The surface covered by the binder was a patch of loop, strand and helix, with exposed aromatic rings and charged residues nearby. It belonged to the target, a DUF1488 family protein from Lichenibacterium, possibly a single domain of it.

Target sequence: MRLTATDLPAVIDPFGLHFTMESRQGPVRCHVFREAVDELEESHARNAAEMLRRFTVHRKRLERVADRMYGAGHTTPWINVEDLLLGVSPDAWDYD

The binder was a nanobody, which began as: QVQLQESGGGLVQTGGSLRLSCKASGRTSSIEAMAWSRQAPGKQREFVASIRIGDGYTYYSGSVKGRFTVSRDNAKETVYLQMNDLKPEDSAVYYCAALARSPPPGPKRYEEYWGRGTQVTVSS

All structures and binding effects here were model predictions, and experiments might show something different. Residues were numbered sequentially along each chain, without an antibody numbering scheme.

At the start, the binder's framework and three CDR loops met the target's P14, F15, F33 and W78, along with R34, E35, H44 and H74. Each variant was built on the incumbent, the best design so far, and compared with it.

The first swap was E112Y in CDR3, where the glutamate sat near the like charge of target D13. The predicted effect was negative. The variant could not be placed on the target with confidence, so removing the repulsion was apparently not enough, and the ring may have fitted poorly.

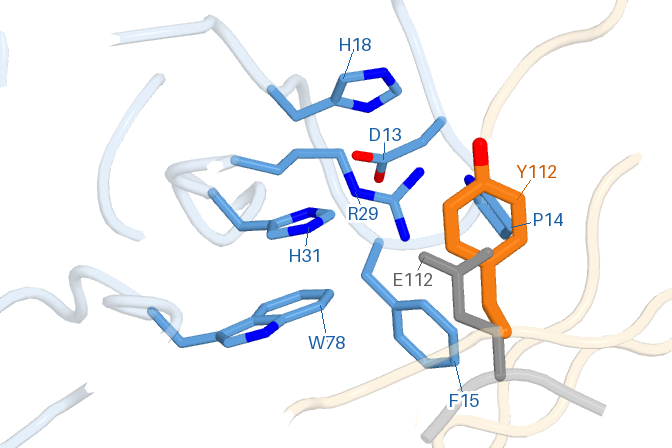
E112Y near target D13, P14 and F15, with the old side chain gray, the new one orange and target residues blue. Each close-up shows one of several predicted models, with close polar atoms joined by dashes; the text follows the consensus of the predictions, so the two can differ.

A33R in CDR1 came together with E112I. The alanine had touched target F15, and the glutamate still neighbored D13. This pair had a positive predicted effect and became the incumbent. Binder R33 lay against target F15 and F33 and formed a salt bridge with E35, while I112 met F15. Both added contacts, and neither could be credited alone.

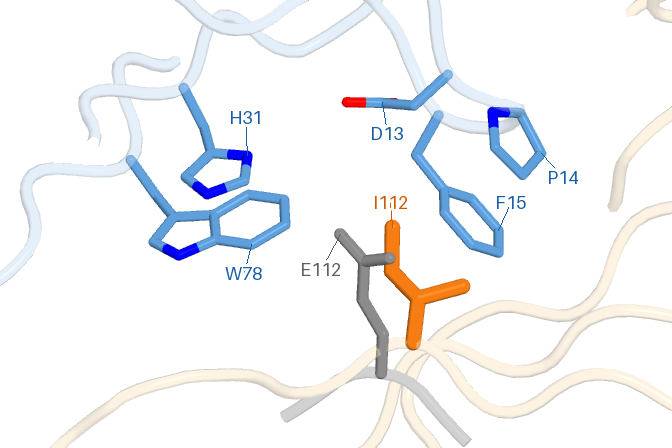
E112I with target D13, P14, F15 and W78.

Y110N replaced a CDR3 tyrosine that rested on target W78. The predicted effect was strongly negative. Asparagine still reached W78, but a small polar amide was probably a poor substitute for a broad ring against tryptophan.

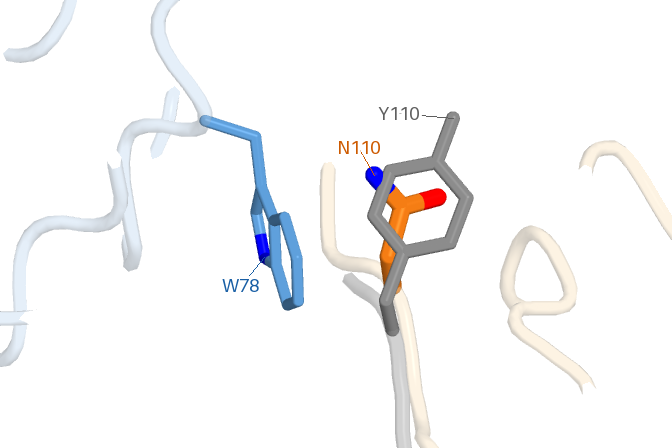
Y110N beside target W78.

The next variant combined Y59G in CDR2 with Y110F. Y59 had leaned on target R34 and hydrogen-bonded to E35, and Y110 lay on W78. Together they had a negative predicted effect. G59 made no lasting contact, F110 kept W78, and binder A35 picked up target P14. The cost could have come from the lost side chain, the lost hydroxyl or both.

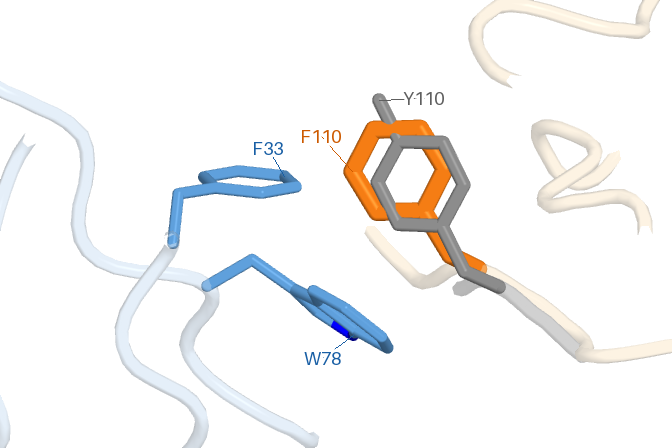
Y110F with target F33 and W78.

M34Y in CDR1 was paired with P107T in CDR3. The methionine only grazed target F15, and the proline had no stable contact. The prediction was of a negative effect. The new residues engaged no further, but elsewhere binder R52 lost its salt bridge to E35 and F47 left P14, while Y57 and K108 gained contacts. The harm may have been indirect, through altered loop shape.

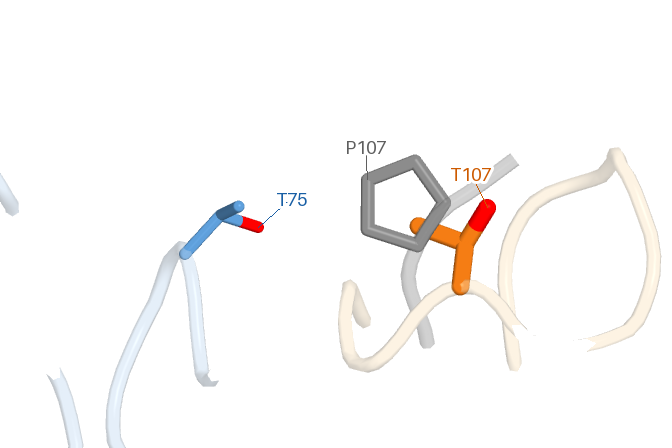
P107T near target T75.

R33K and Y110L changed the arginine that met target F15, F33 and E35 and the tyrosine on W78. Their predicted effect was negative. Lysine kept the same partners, salt bridge included, and leucine touched F33 and W78, with a backbone hydrogen bond to the latter. These contacts did not explain the loss.

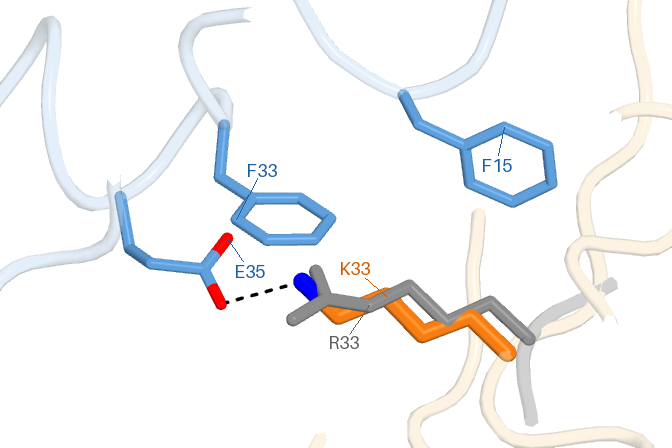
R33K with target F15, F33 and E35.

L99A shortened a CDR3 leucine that touched target F15, F33 and W78. A negative effect was predicted. Alanine reached only F15, although binder K108 gained H74. The leucine had probably filled a hydrophobic space among the rings that a methyl group could not.

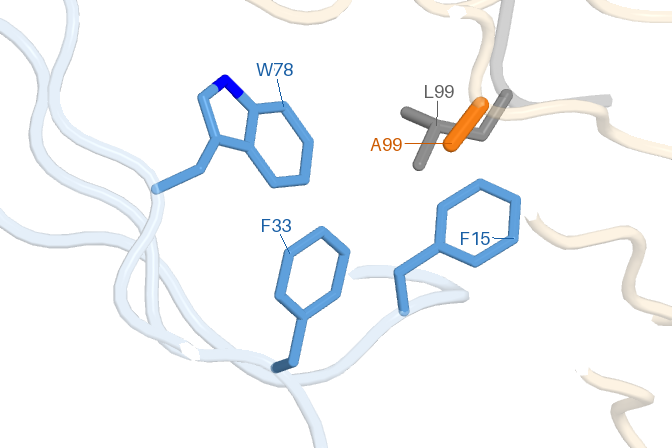
L99A among target F15, F33 and W78.

R33D and L99G altered both the arginine bridging to target E35 and the leucine among the aromatic rings. Here the predicted effect was large and negative. No reliable binding arrangement emerged. An acid near E35 and a gap at position 99 were both plausible causes.

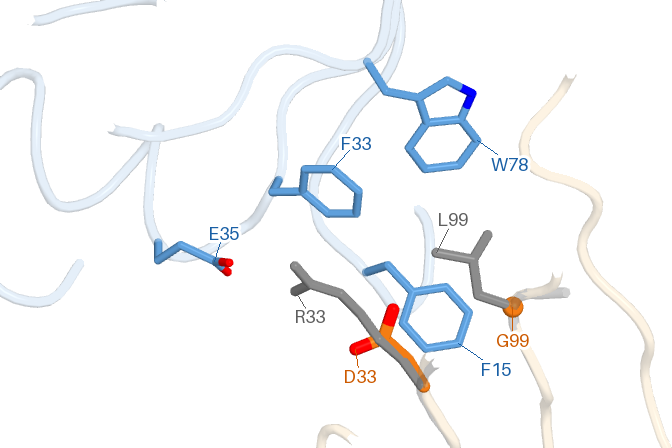
R33D and L99G, laid onto the earlier design's pose, with target F15, F33, E35 and W78.

R109E reversed the charge of a CDR3 residue that had no consistent partner on the target. The predicted effect was positive, and the variant took over as incumbent. The glutamate hydrogen-bonded to both the backbone and side chain of target T75. A carboxylate accepts hydrogen bonds, which likely suited this loop's backbone amides and threonine hydroxyls.

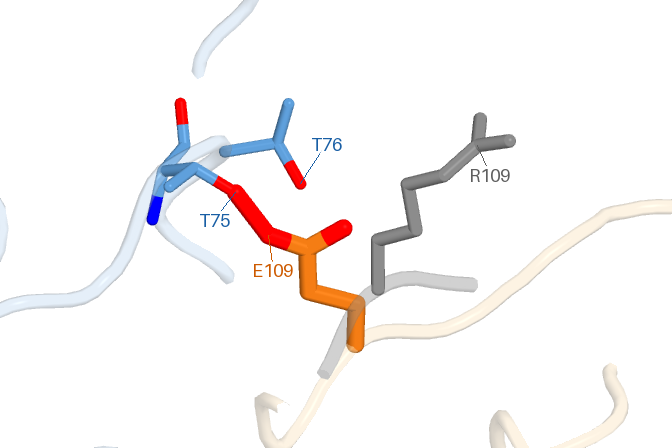
R109E beside target T75 and T76.

Y110D put an acid in place of the tyrosine, which now touched target F33 as well as W78. Its predicted effect was sharply negative. Aspartate kept only W78, and the binder shifted on the target. A short, charged group presumably sat badly against these rings.

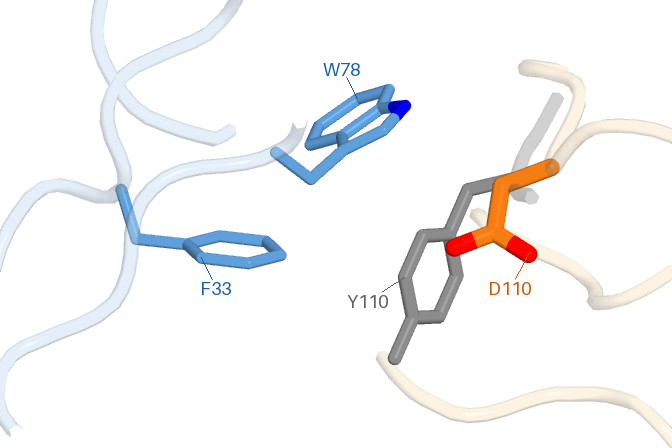
Y110D with target F33 and W78.

Y59T removed the ring that contacted target R34 and hydrogen-bonded to E35. The predicted effect was about neutral, and the incumbent stayed. Threonine only brushed R34 and H44, while binder E109 settled against T75 and T76. The tyrosine's contacts seemed dispensable, or were offset by that gain.

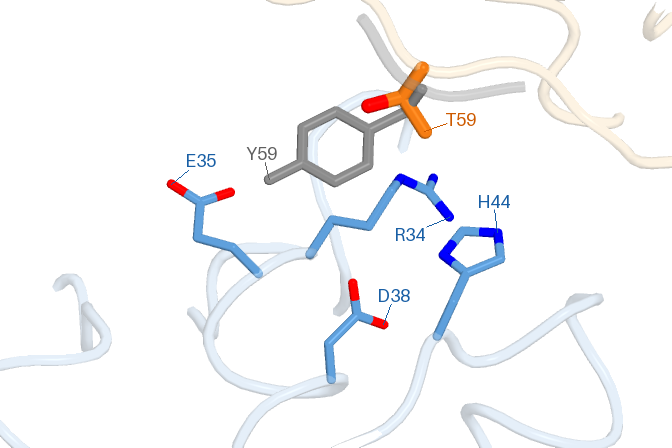
Y59T near target R34, E35 and H44.

A97W enlarged an alanine at the base of CDR3 that touched target P14 and F15. This gave a negative predicted effect. Tryptophan kept both partners, and binder K108 and E109 gained hydrogen bonds, but framework W114 lost P14. The bulky ring may have crowded an already filled spot.

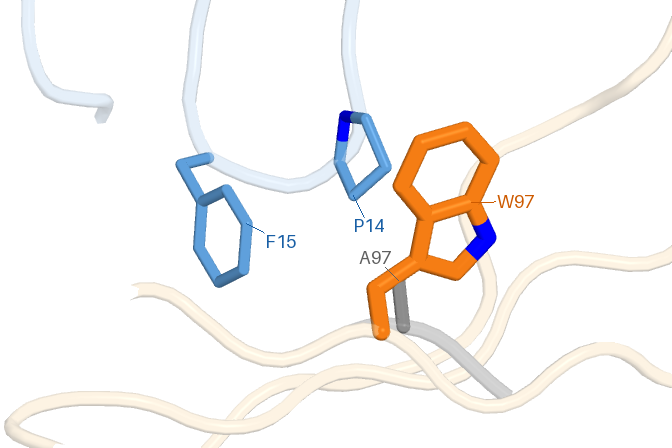
A97W against target P14 and F15.

R33Y exchanged the arginine that lay on target F15 and F33 and paired with E35. The prediction was essentially unchanged, and the swap was not kept. Tyrosine touched the same residues and hydrogen-bonded to E35, suggesting that a positive charge was not required here.

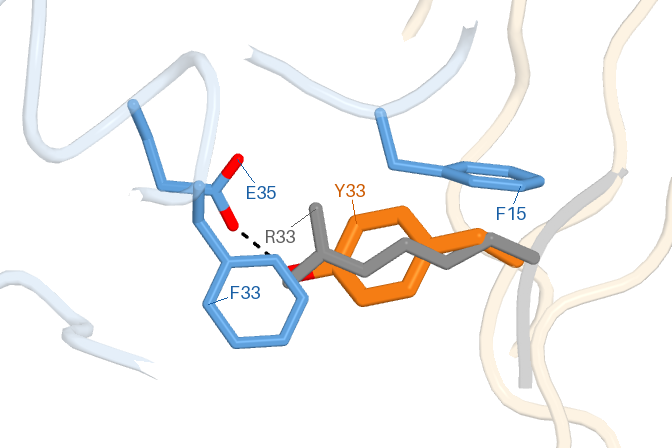
R33Y with target F15, F33 and E35.

K108R changed a CDR3 lysine that touched target D94 and shared a backbone hydrogen bond with A92. With a positive predicted effect, it became the incumbent. Arginine formed a salt bridge with target D83 and a hydrogen bond to the W78 backbone, and binder E109 nestled against T75 and T76. The broad guanidinium group could probably serve both partners better than lysine's single amine.

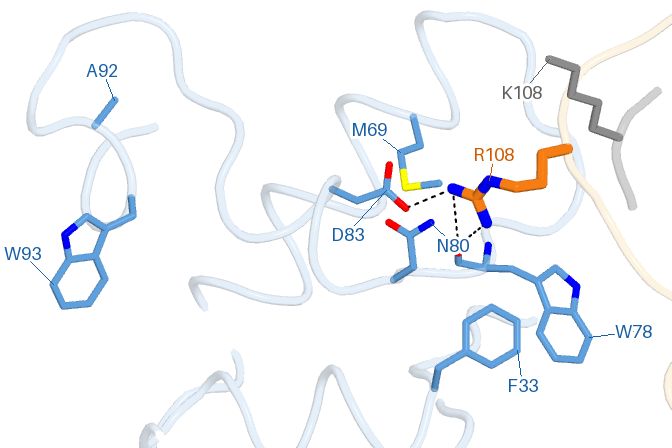
K108R with target W78, D83 and A92.

Y110A cut the tyrosine on target F33 and W78 down to a methyl group. The effect was predicted to be strongly negative. Alanine retained only W78, and despite some new contacts nearby, binder R108 and E109 lost their hydrogen bonds to the W78 and T75 backbones. Since a nonpolar stub also fared badly, size seemed to matter, perhaps in bracing the neighboring residues.

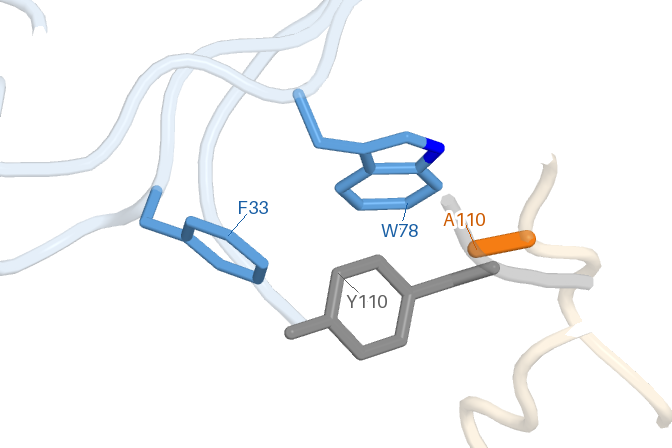
Y110A with target F33 and W78.

L99I was combined with P107R. The leucine lay among target F15, F33 and W78, and the proline now touched H74. The pair's predicted effect was negative. Isoleucine kept the same rings, R107 hydrogen-bonded to the G73 backbone, and binder E109 lost its packing against T76. Either the changed branching or the loss of proline's rigidity might have been responsible.

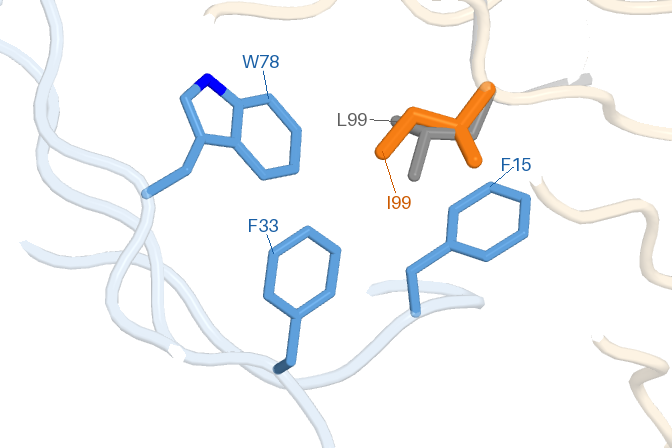
L99I among target F15, F33 and W78.

R52Y in CDR2 and R108Q removed the arginines paired with target E35 and D83, the second also bonded to the W78 backbone. The predicted effect came out negative. Y52 hydrogen-bonded to E35, and Q108 made a backbone hydrogen bond to H74. Neutral bonds apparently did not replace the salt bridges, though the swaps' shares were unknown.

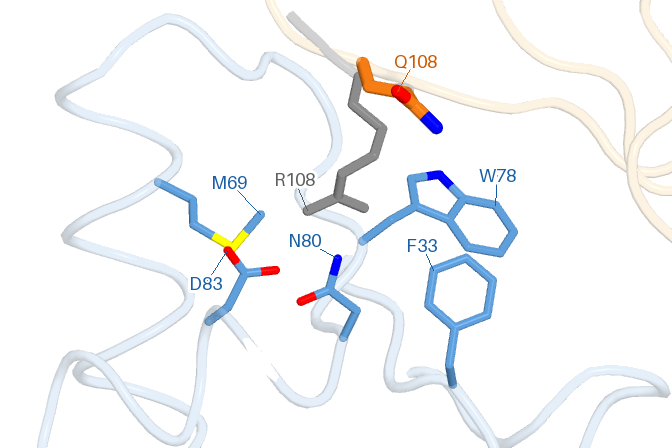
R108Q near target W78, N80 and D83.

R33M offered an uncharged chain in place of the arginine touching target F15, F33 and E35. The predicted effect was roughly nil, so the incumbent remained. Methionine touched only F15, which suggested that even a polar link from this position to E35 was optional.

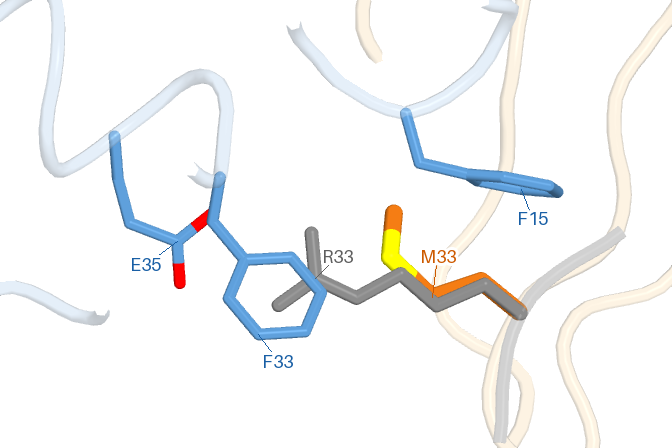
R33M with target F15, F33 and E35.

Y59A came with E109R. The tyrosine rested on target R34, while the glutamate lay along H74, T75, T76 and W78 and hydrogen-bonded to both threonines. A negative predicted effect followed. A59 hardly reached R34, and R109 merely skimmed T75. Given the earlier single swaps at these positions, losing the glutamate was the likelier cause.

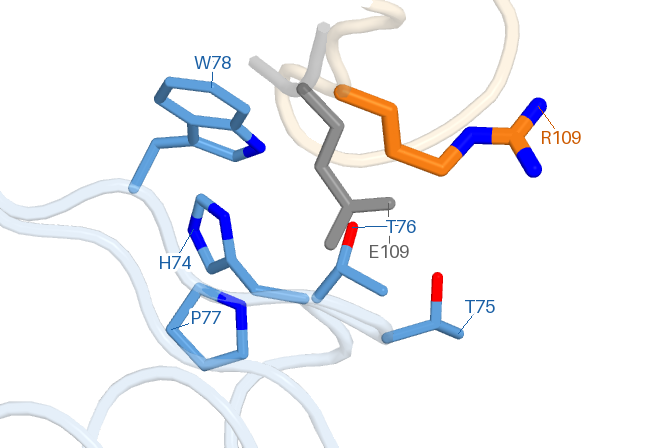
E109R along target H74, T75, T76 and W78.

The best design overall carried A33R, K108R, R109E and E112I. It was predicted to be far better than the start, with a confidently modelled interface.

Final sequence: QVQLQESGGGLVQTGGSLRLSCKASGRTSSIERMAWSRQAPGKQREFVASIRIGDGYTYYSGSVKGRFTVSRDNAKETVYLQMNDLKPEDSAVYYCAALARSPPPGPREYEIYWGRGTQVTVSS

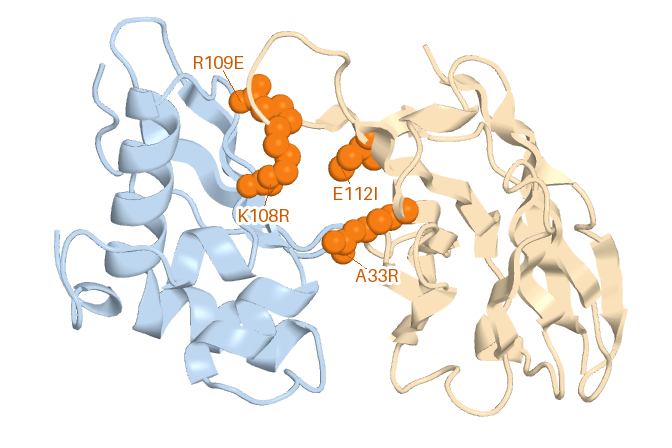
The whole final complex, with the target pale blue, the binder pale orange and side chains that differ from the start as orange spheres.

Taken together, the predictions favored hydrophobic cover for the target's F15, F33 and W78. On the binder, that meant leucine at 99 and above all tyrosine at 110, where small or polar replacements were very costly. Isoleucine at 112 and a long side chain at 33 joined this cover, although their benefit was seen only as a pair. Arginine, tyrosine and methionine served about equally at 33. Near target P14 and F15, alanine was preferred to tryptophan at binder position 97, with framework F47 and W114 touching P14.

Around that core, the predictions favored specific polar partners: glutamate at binder position 109 for the target's T75 and T76, and arginine at 108 for D83 and the W78 backbone. Binder R52 and P107 were retained but never tested alone, while position 59 tolerated threonine. The choices to avoid were shrinking 99 or 110, placing an acid against the aromatic patch, putting large rings at 97 or 112, and returning 109 to arginine.